# Substitutions in a nanobody against ribosomal RNA large subunit methyltransferase H

The target was ribosomal RNA large subunit methyltransferase H from Caldicellulosiruptor saccharolyticus.

Target sequence: MIKVICVGTIKERYFKEAAEEYKKRLSRWTKIEEIEIKEEDENKYRNVEMLLKKEAEKILKHIKEGQYVVVFDINGTQLSSEEFAELLDRKVSKGEEIVFVIGGSNGLADAIKKRANLLISFSKLTFPHQLFRILVYEQIYRGFTIIKGIKYHK

Starting nanobody, numbered sequentially along the chain: EVQLVESGGGLVQPGRSLTLSCAASGFVFSFDFMGWYRQAPGKQRELVAAIIAPVTYYADSVKGRFTISRDNAKNSIYLQMNSLRPEDTALYYCAALSLGPTIKEYWGQGTQVTVSS

The predicted pose of the binder on its target:
């Protein structure tokens, strides 16, 4: 089972449709669940640390102790598509649960990074959260095509 | 090694149009992301427009004025910039990302766009 916890909502119809298509394709190979956490309003908090702590509380409610948590962070480890596929295969083939966490506009609290079993870096490029979410789904889908031996990965 | 080469920048009057081009030179894999970033003096670099096929993205500040397009045969992307404003003045960078077999990001050197009377 794969769980994707995202801070922020997709506002653009095309992005929403793309995310739904990835979830549909992935559901043929694994149970997939997406959980959107609404971004906290910056105007309600004195600083970003307090805002991120509140978002972290909401994120952690969806994470169980035994779940394997992967956080996307600029300082994380970069994985090849084959290495990412190996991670997916090890967790899914054992019936284990893997949780991906995608931060919002303000990033993620240290508490989430400390809970993570693995921090991975996608790239040094900056992306709006809606677009980043699509890239994450593409990487997961590519990982499964490698696991299944489907000609998709170039 | 792959290089991205921007062209089409220049000095234009407000309300006018420019087309930026970004061509990939050298040996090229299929890119999963191609886009335009810009950086104005004293500001952080921001994503202006991007393509992750089939999805396009535009920053709110340019929606309805800018159009990104891709020519896969030429390994190129274009940014059509209409109704240019002084606040569009920036150094415009082309960027690309390939997710496999290893994650690789590519940047151009940038092309200057100046919108001024």
């Amino acid at each position: 089972m794969i769980k994707v916890i995202c801070v922020g909502t997709i506002k653009e119809r095309y992005f929403k449709e793309a995310a739904e298509e990835y979830k549909k394709r992935l559901s043929r190979w694994t149970k997939i669940e997406e959980i959107e956490i609404k971004e906290e309003d910056e105007n309600k908090y004195r600083n970003v640390e307090m805002l991120l702590k509140k978002e972290a509380e909401k994120i952690l409610k969806h994470i169980k102790e035994g779940q394997y948590v992967v956080v996307f962070d600029i300082n994380g480890t970069q994985l090849s598509s084959e290495e990412f596929a190996e991670l997916l295969d090890r967790k899914v083939s054992k019936g284990e649960e893997i949780v991906f966490v995608i931060g919002g506009s303000n990033g993620l609290a240290d508490a989430i990074k400390k809970r993570a079993n693995l921090l991975i870096s996608f790239s040094k490029l900056t992306f709006p959260h809606q677009l980043f979410r699509i890239l994450v789904y593409e990487q997961i889908y590519r990982g499964f095509t490698i696991i299944k031996g489907i000609k998709y990965h170039k | 090694e792959v290089q991205l080469v921007e062209s089409g920048g220049g000095l234009v009057q407000p309300g006018r149009s420019l087309t930026l081009s970004c061509a990939a030179s050298g040996f090229v894999f299929s890119f999963d992301f191609m886009g335009w970033y810009r950086q104005a003096p004293g500001k952080q670099r921001e994503l202006v427009a991007a393509i992750i096929a089939p999805v396009t993205y535009y920053a709110d500040s340019v929606k309805g004025r800018f159009t990104i397009s891709r020519d896969n045969a030429k390994n190129s992307i274009y940014l059509q910039m209409n109704s240019l404003r002084p606040e569009d003045t920036a150094l415009y960078y082309c960027a690309a990302l390939s997710l496999g077999p290893t994650i690789k990001e590519y940047w151009g050197q940038g092309t200057q766009v100046t919108v001024s009377s």

All structures, and all verdicts on whether binding rose, fell or held, were computed rather than measured.

## Design 1: Y57V and L97T

On this prediction, Y57V with L97T made binding far weaker than in the starting nanobody, our initial reference. Tyr57 in CDR2 had rested against target Phe15, Pro128 and Leu131, and Leu97 in CDR3 against target Leu125. The mutant could not be placed reliably. Both substitutions removed hydrophobic bulk, a plausible cause, but their effects could not be separated.

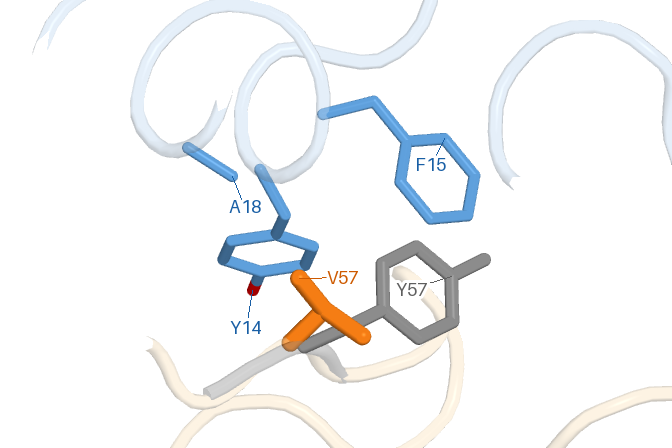
Y57V near target Tyr14, Phe15 and Ala18, with the old binder laid onto the new pose; the old side chain is gray, the new one orange and target residues blue. Only one of the repeated predictions is pictured each time, with dashes for its possible hydrogen bonds; the text goes by what most predictions agree on, which may be fewer bonds.

## Design 2: E105G

For E105G, predicted binding stayed about level, and the reference stood. Glu105 in CDR3 had lain against target Ser123 and Leu125 and hydrogen-bonded to the Lys124 backbone, whereas glycine only grazed that stretch. New contacts elsewhere, including a salt bridge from binder Asp32 to target Lys154, may have compensated.

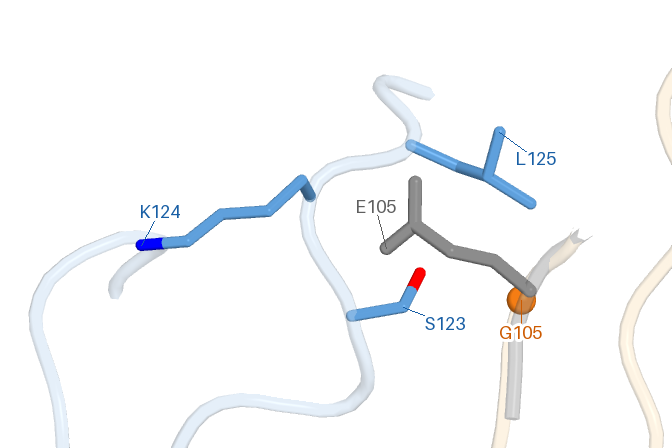
E105G beside target Ser123, Lys124 and Leu125.

## Design 3: D32Y, P101E and E105G

The model said that D32Y, P101E and E105G together greatly weakened the interface. No dependable pose emerged. Asp32 in CDR1 had formed a salt bridge with target Arg142, though close to the like charge of Glu138, and Pro101 in CDR3 had shared a main-chain hydrogen bond with target Ser81. Since E105G alone was tolerated, suspicion fell on the other two substitutions or on the combination.

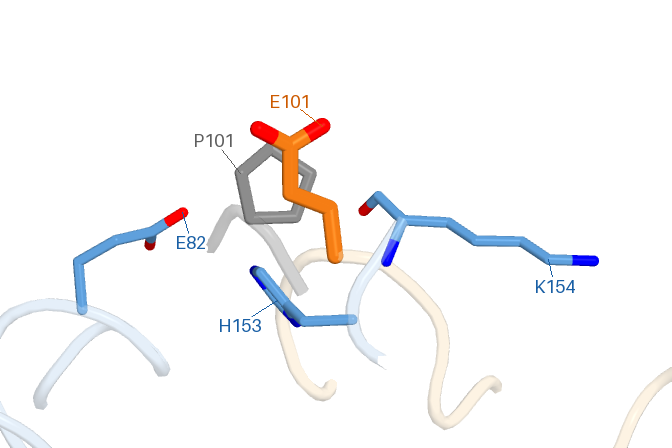
P101E with target Glu82, His153 and Lys154.

## Design 4: P101N

The P101N mutant was expected to bind much as the reference did, and was not kept. The backbone hydrogen bond to target Ser81 gave way to contact between binder Asn101 and target Glu82, plus a hydrogen bond to target His153. This looked like an even trade on a polar surface suited to an amide.

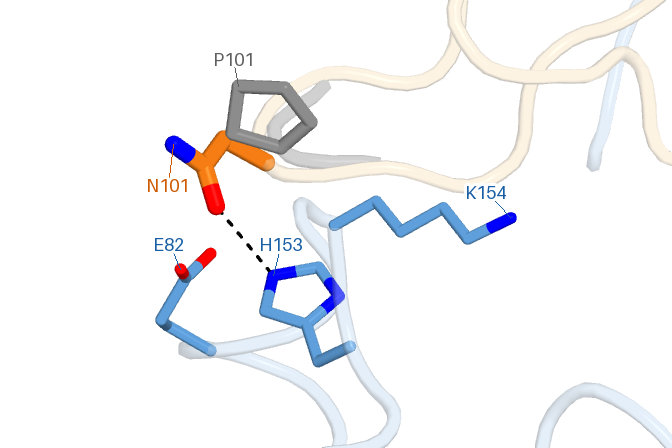
P101N among target Glu82, His153 and Lys154.

## Design 5: L99V

Modelling L99V suggested essentially unchanged binding, so leucine stayed. This CDR3 position kept its backbone hydrogen bond to target Ser81, while its packing partner shifted from target Glu138 to Arg142. Binder Ser30 gained target His153, and binder Phe33 lost target Leu131. A bond made through the main chain could presumably survive a shorter side chain.

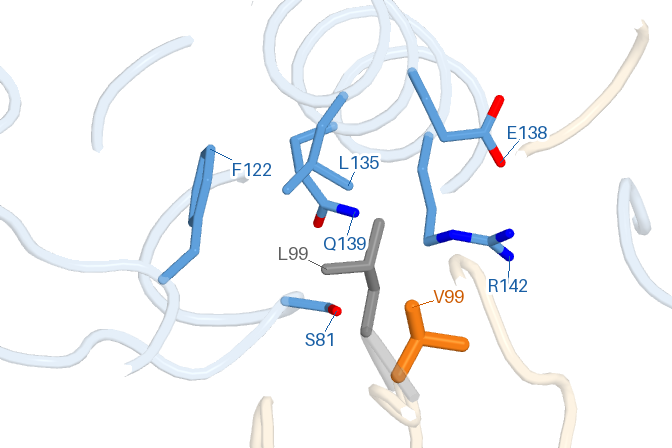
L99V with target Ser81, Phe122, Leu135, Glu138, Gln139 and Arg142.

## Design 6: A50R and A95W

As for A50R with A95W, the nanobody was predicted to bind far more loosely. Ala50 in CDR2 and Ala95 in CDR3 had only brushed target Leu131 and Leu125, respectively, and the mutant found no convincing placement. There may have been too little room beside these leucines for a long charged side chain or an indole ring.

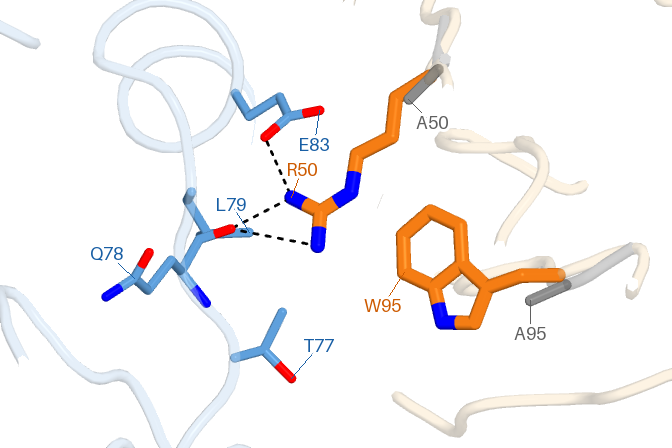
A50R and A95W, with the old binder laid onto the new pose, near target Thr77, Gln78, Leu79 and Glu83.

## Design 7: P101G and E105D

By this calculation, P101G with E105D made binding much weaker. In the reference, these binder positions hydrogen-bonded to the backbone of target Ser81 and Lys124; the mutant's pose was too uncertain to read. Glycine might have loosened CDR3, or the shorter aspartate might have held its charge in an awkward place.

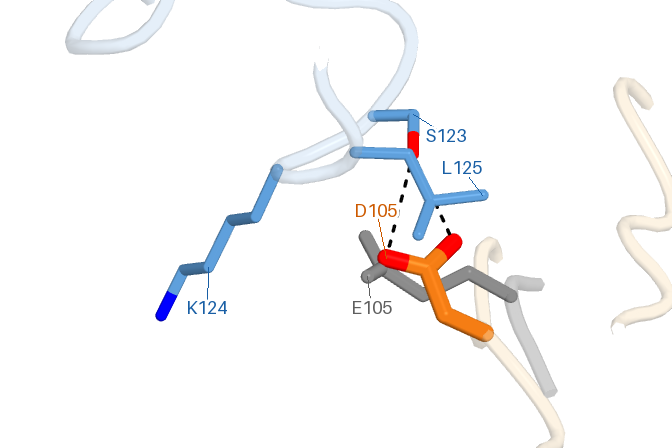
E105D alongside target Ser123, Lys124 and Leu125.

## Design 8: L97H

With L97H, predicted binding turned sharply downward. Binder Leu97 had sat against target Leu125, and histidine left no trustworthy pose. Here a single substitution was responsible, probably because a polar ring fitted poorly into hydrophobic surroundings. That made L97T a credible contributor in design 1, without clearing Y57V.

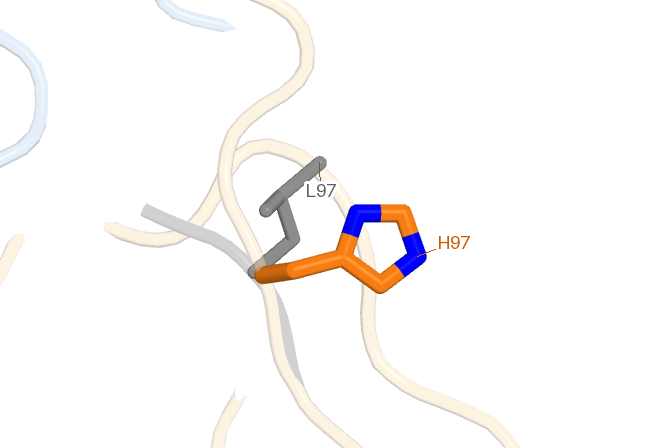
L97H, with the old binder laid onto the new pose and no target residue near enough to draw.

## Design 9: F33I and L99E

The model had F33I with L99E severely weakening the interface. Phe33 in CDR1 had covered target Leu125, Phe127 and Leu131, while binder Leu99 lay against target Glu138. The new complex was poorly defined. Losing the aromatic ring and bringing a carboxylate toward an acidic residue were both plausible liabilities.

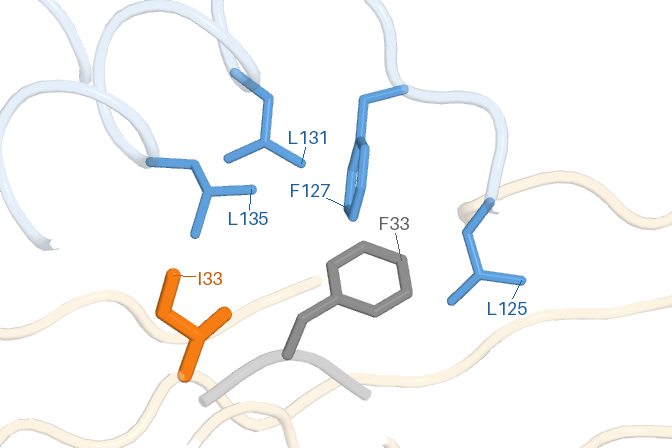
F33I facing target Leu125, Phe127, Leu131 and Leu135.

## Design 10: P101G and E105A

The mutant carrying P101G and E105A was expected to bind about as avidly as the reference, which it did not replace. Binder Gly101 lost the hydrogen bond to target Ser81, while Ala105 still met target Leu125. Binder Pro54 also reached target Tyr14 and Tyr22. Design 7 differed only in having aspartate at position 105, which implicated that residue, at least alongside Gly101.

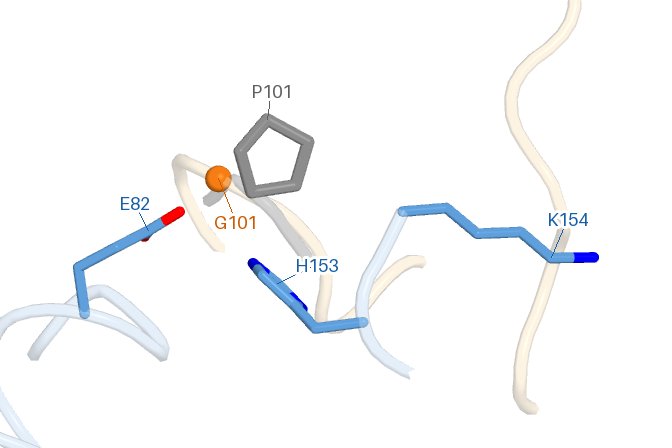
P101G near target Glu82, His153 and Lys154.

## Design 11: P101N and E105S

Evaluating P101N with E105S suggested no real change in predicted binding, and neither was adopted. Binder Asn101 skimmed target Ser80 through Glu82, and binder Ser105 retained contact with target Leu125. Binder Asp32 gained a salt bridge to target Lys154. Binder Leu97 lost its contact with target Leu125, hinting that its hydrophobic character mattered more than that particular partner.

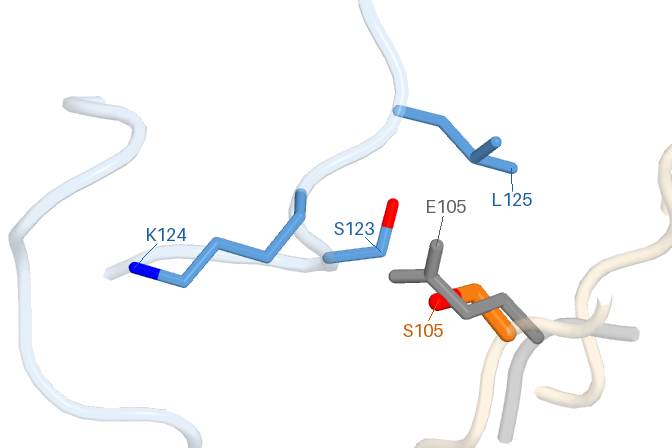
E105S next to target Ser123, Lys124 and Leu125.

## Design 12: A53R, T102R and I103P

Given A53R, T102R and I103P, the nanobody was predicted to bind more tightly, and it became the reference. In CDR3, Thr102 had scarcely reached target Ser80. Arginine lay against that serine, hydrogen-bonded to the backbone of target Gln78 and formed a salt bridge with target Glu83. Binder Pro103 preserved the isoleucine's contact with target Phe122 and may have stiffened the loop, while Arg53 in CDR2 only grazed target Tyr22. Arg102 made the most visible gains, but no substitution was tested alone.

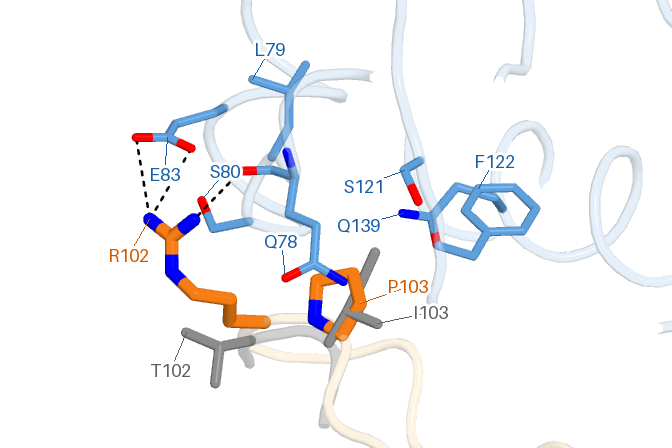
I103P and T102R with target Gln78, Ser80, Glu83, Phe122 and their neighbours.

## Design 13: G100S

On this prediction, G100S made binding slightly stronger, and it joined the reference. Gly100 in CDR3 had made only glancing contact with target Ser81, Arg142 and His153; serine settled against Arg142, perhaps filling a small polar gap. Hydrogen bonds also appeared from binder Arg53 to target Tyr152 and from binder Glu105 to target Ser123.

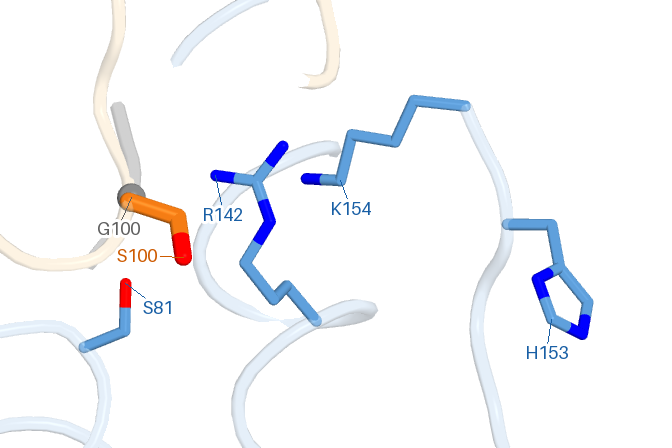
G100S amid target Ser81, Arg142, His153 and Lys154.

## Design 14: F33Y, P101S and R102N

For F33Y, P101S and R102N together, computed binding fell steeply. Binder Tyr33 still covered target Leu125, Phe127 and Leu131, but framework Tyr37 lost both target Leu125 and its hydrogen bond to the Thr126 backbone. The backbone of binder Ser101 bonded to target Glu82 instead of Ser81, and binder Asn102 gave up the links to target Gln78 and Glu83. The added hydroxyl at position 33 may have disturbed the hydrophobic patch, though the loop changes could also have contributed.

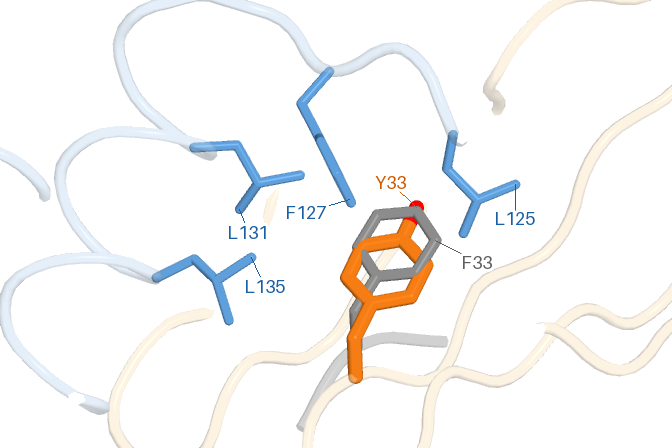
F33Y against target Leu125, Phe127, Leu131 and Leu135.

## Design 15: F33I, Y57L and A96L

According to the model, F33I, Y57L and A96L weakened the interface drastically. No reliable pose remained. Two binder rings that had converged on target Leu131 were replaced, while Ala96 in CDR3, just within reach of target Leu125, was enlarged. All the new residues were hydrophobic, so shape probably mattered as well as greasiness.

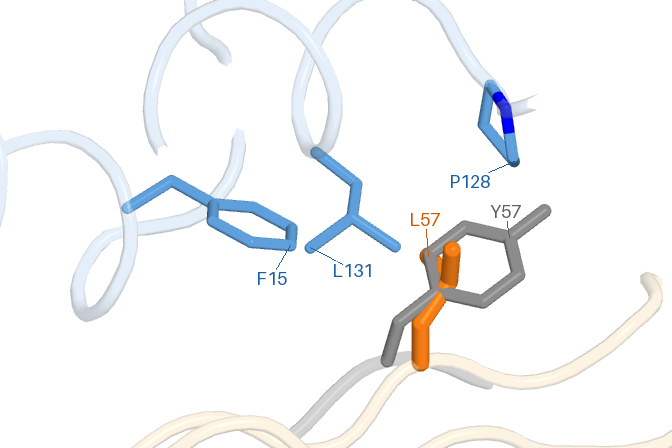
Y57L with target Phe15, Pro128 and Leu131.

## Design 16: T56L and E105G

The mutant with T56L and E105G was expected to match the reference in binding, and was set aside. Position 56 in CDR2 stayed at the fringe of target Phe15. Glycine at binder position 105 shed the hydrogen bonds to target Ser123, Lys124 and Leu125, again suggesting that the glutamate's polar contacts were dispensable.

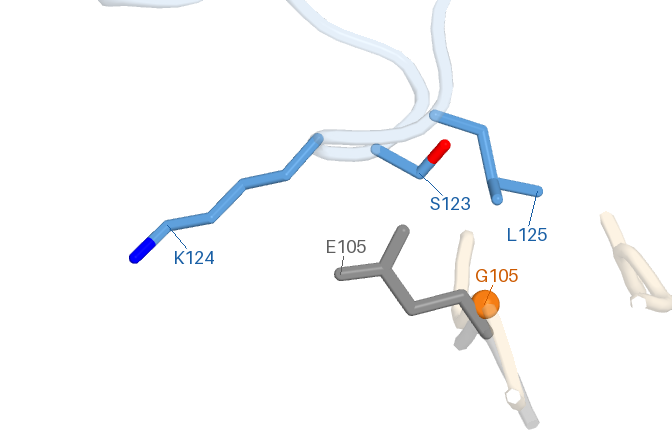
E105G by target Ser123, Lys124 and Leu125.

## Design 17: S100G and R102P

Modelling S100G with R102P suggested little change in binding, and the reference held. Binder Gly100 lost target Arg142, and binder Pro102 made no persistent contact, giving up target Gln78, Ser80 and Glu83. Contacts appeared elsewhere with target Tyr14, Tyr22 and Lys154, but did not clearly explain the tolerance. The result cautioned against crediting Arg102 alone for design 12.

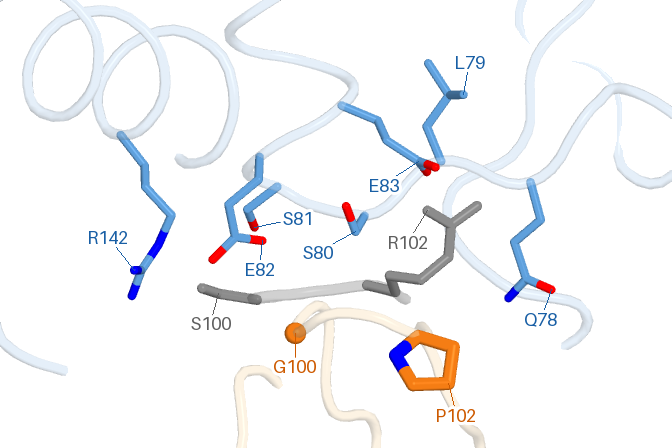
S100G and R102P with target Gln78 through Glu83 and Arg142.

## Design 18: I52L and T56I

With I52L and T56I, the nanobody was predicted to bind slightly more tightly, and both entered the reference. Leu52 in CDR2 kept target Leu131 and Leu135 and added Ile134, so its different branching may have suited that helical surface. Binder Ile56, like threonine, hardly met target Phe15. Binder Ser100 gained hydrogen bonds to target Ser81 and Arg142, while binder Arg53 lost its bond to target Tyr152. The contacts pointed toward Leu52, although its effect was not isolated.

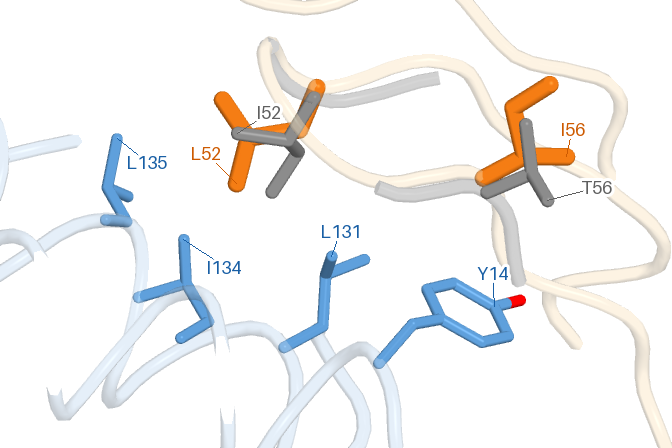
I52L and T56I with target Tyr14, Leu131, Ile134 and Leu135.

## Design 19: R53Q

By this calculation, R53Q made no appreciable difference to binding, so arginine remained. Binder Arg53 had leaned on target Lys154, whereas glutamine lightly touched target Tyr22. Binder Val55 gained target Ile134 as binder Tyr57 lost target Leu131. A positive charge at position 53 seemed unnecessary.

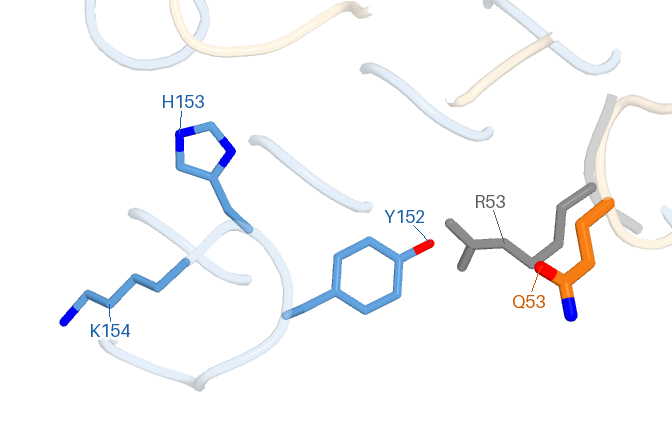
R53Q near target Tyr152, His153 and Lys154.

## The resulting nanobody and what the target wanted

Design 18 was the best overall, carrying I52L, A53R, T56I, G100S, T102R and I103P. Its predicted binding was far better than that of the starting nanobody, with moderate confidence in the modelled interface.

Final sequence: EVQLVESGGGLVQPGRSLTLSCAASGFVFSFDFMGWYRQAPGKQRELVAAILRPVIYYADSVKGRFTISRDNAKNSIYLQMNSLRPEDTALYYCAALSLSPRPKEYWGQGTQVTVSS

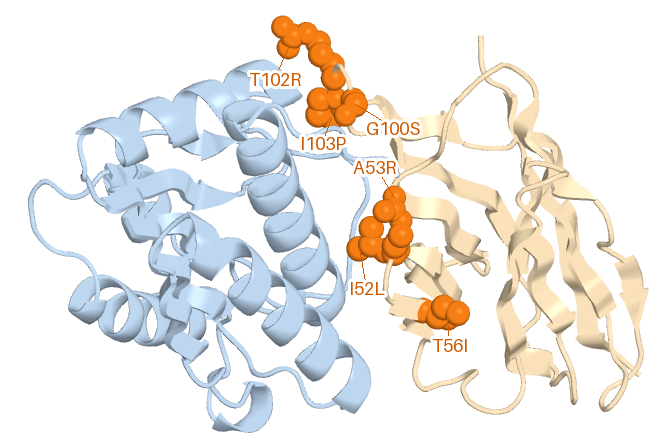
The whole final complex, with the target pale blue, the binder pale orange and side chains that differ from the start as orange spheres.

The predictions favored a closely fitted hydrophobic core over target Phe15, Leu125, Phe127, Pro128, Leu131, Ile134 and Leu135. On the binder, that meant aromatic Phe33 and Tyr57 with aliphatic Leu52 and Leu97, although the rings were only ever changed alongside other residues. Val55 and framework Tyr37, Leu47 and Trp107 completed this face and were never varied.

At the polar rim, the favored CDR3 offered backbone hydrogen bonds to target Ser81, a small hydroxyl at position 100 beside target Arg142, and Pro103 against target Phe122. Binder Arg102 complemented target Glu83 but appeared replaceable. Binder positions 53, 56, 99, 101 and 105 also accepted some alternatives.

The predictions argued most directly against histidine at binder position 97 and against Asp105 alongside Gly101. With less certainty about the individual culprits, they disfavored replacing Phe33 or Tyr57, enlarging the alanines at 50, 95 and 96, exchanging Asp32 for tyrosine, and placing glutamate at 99 or 101, near the target's own acidic residues.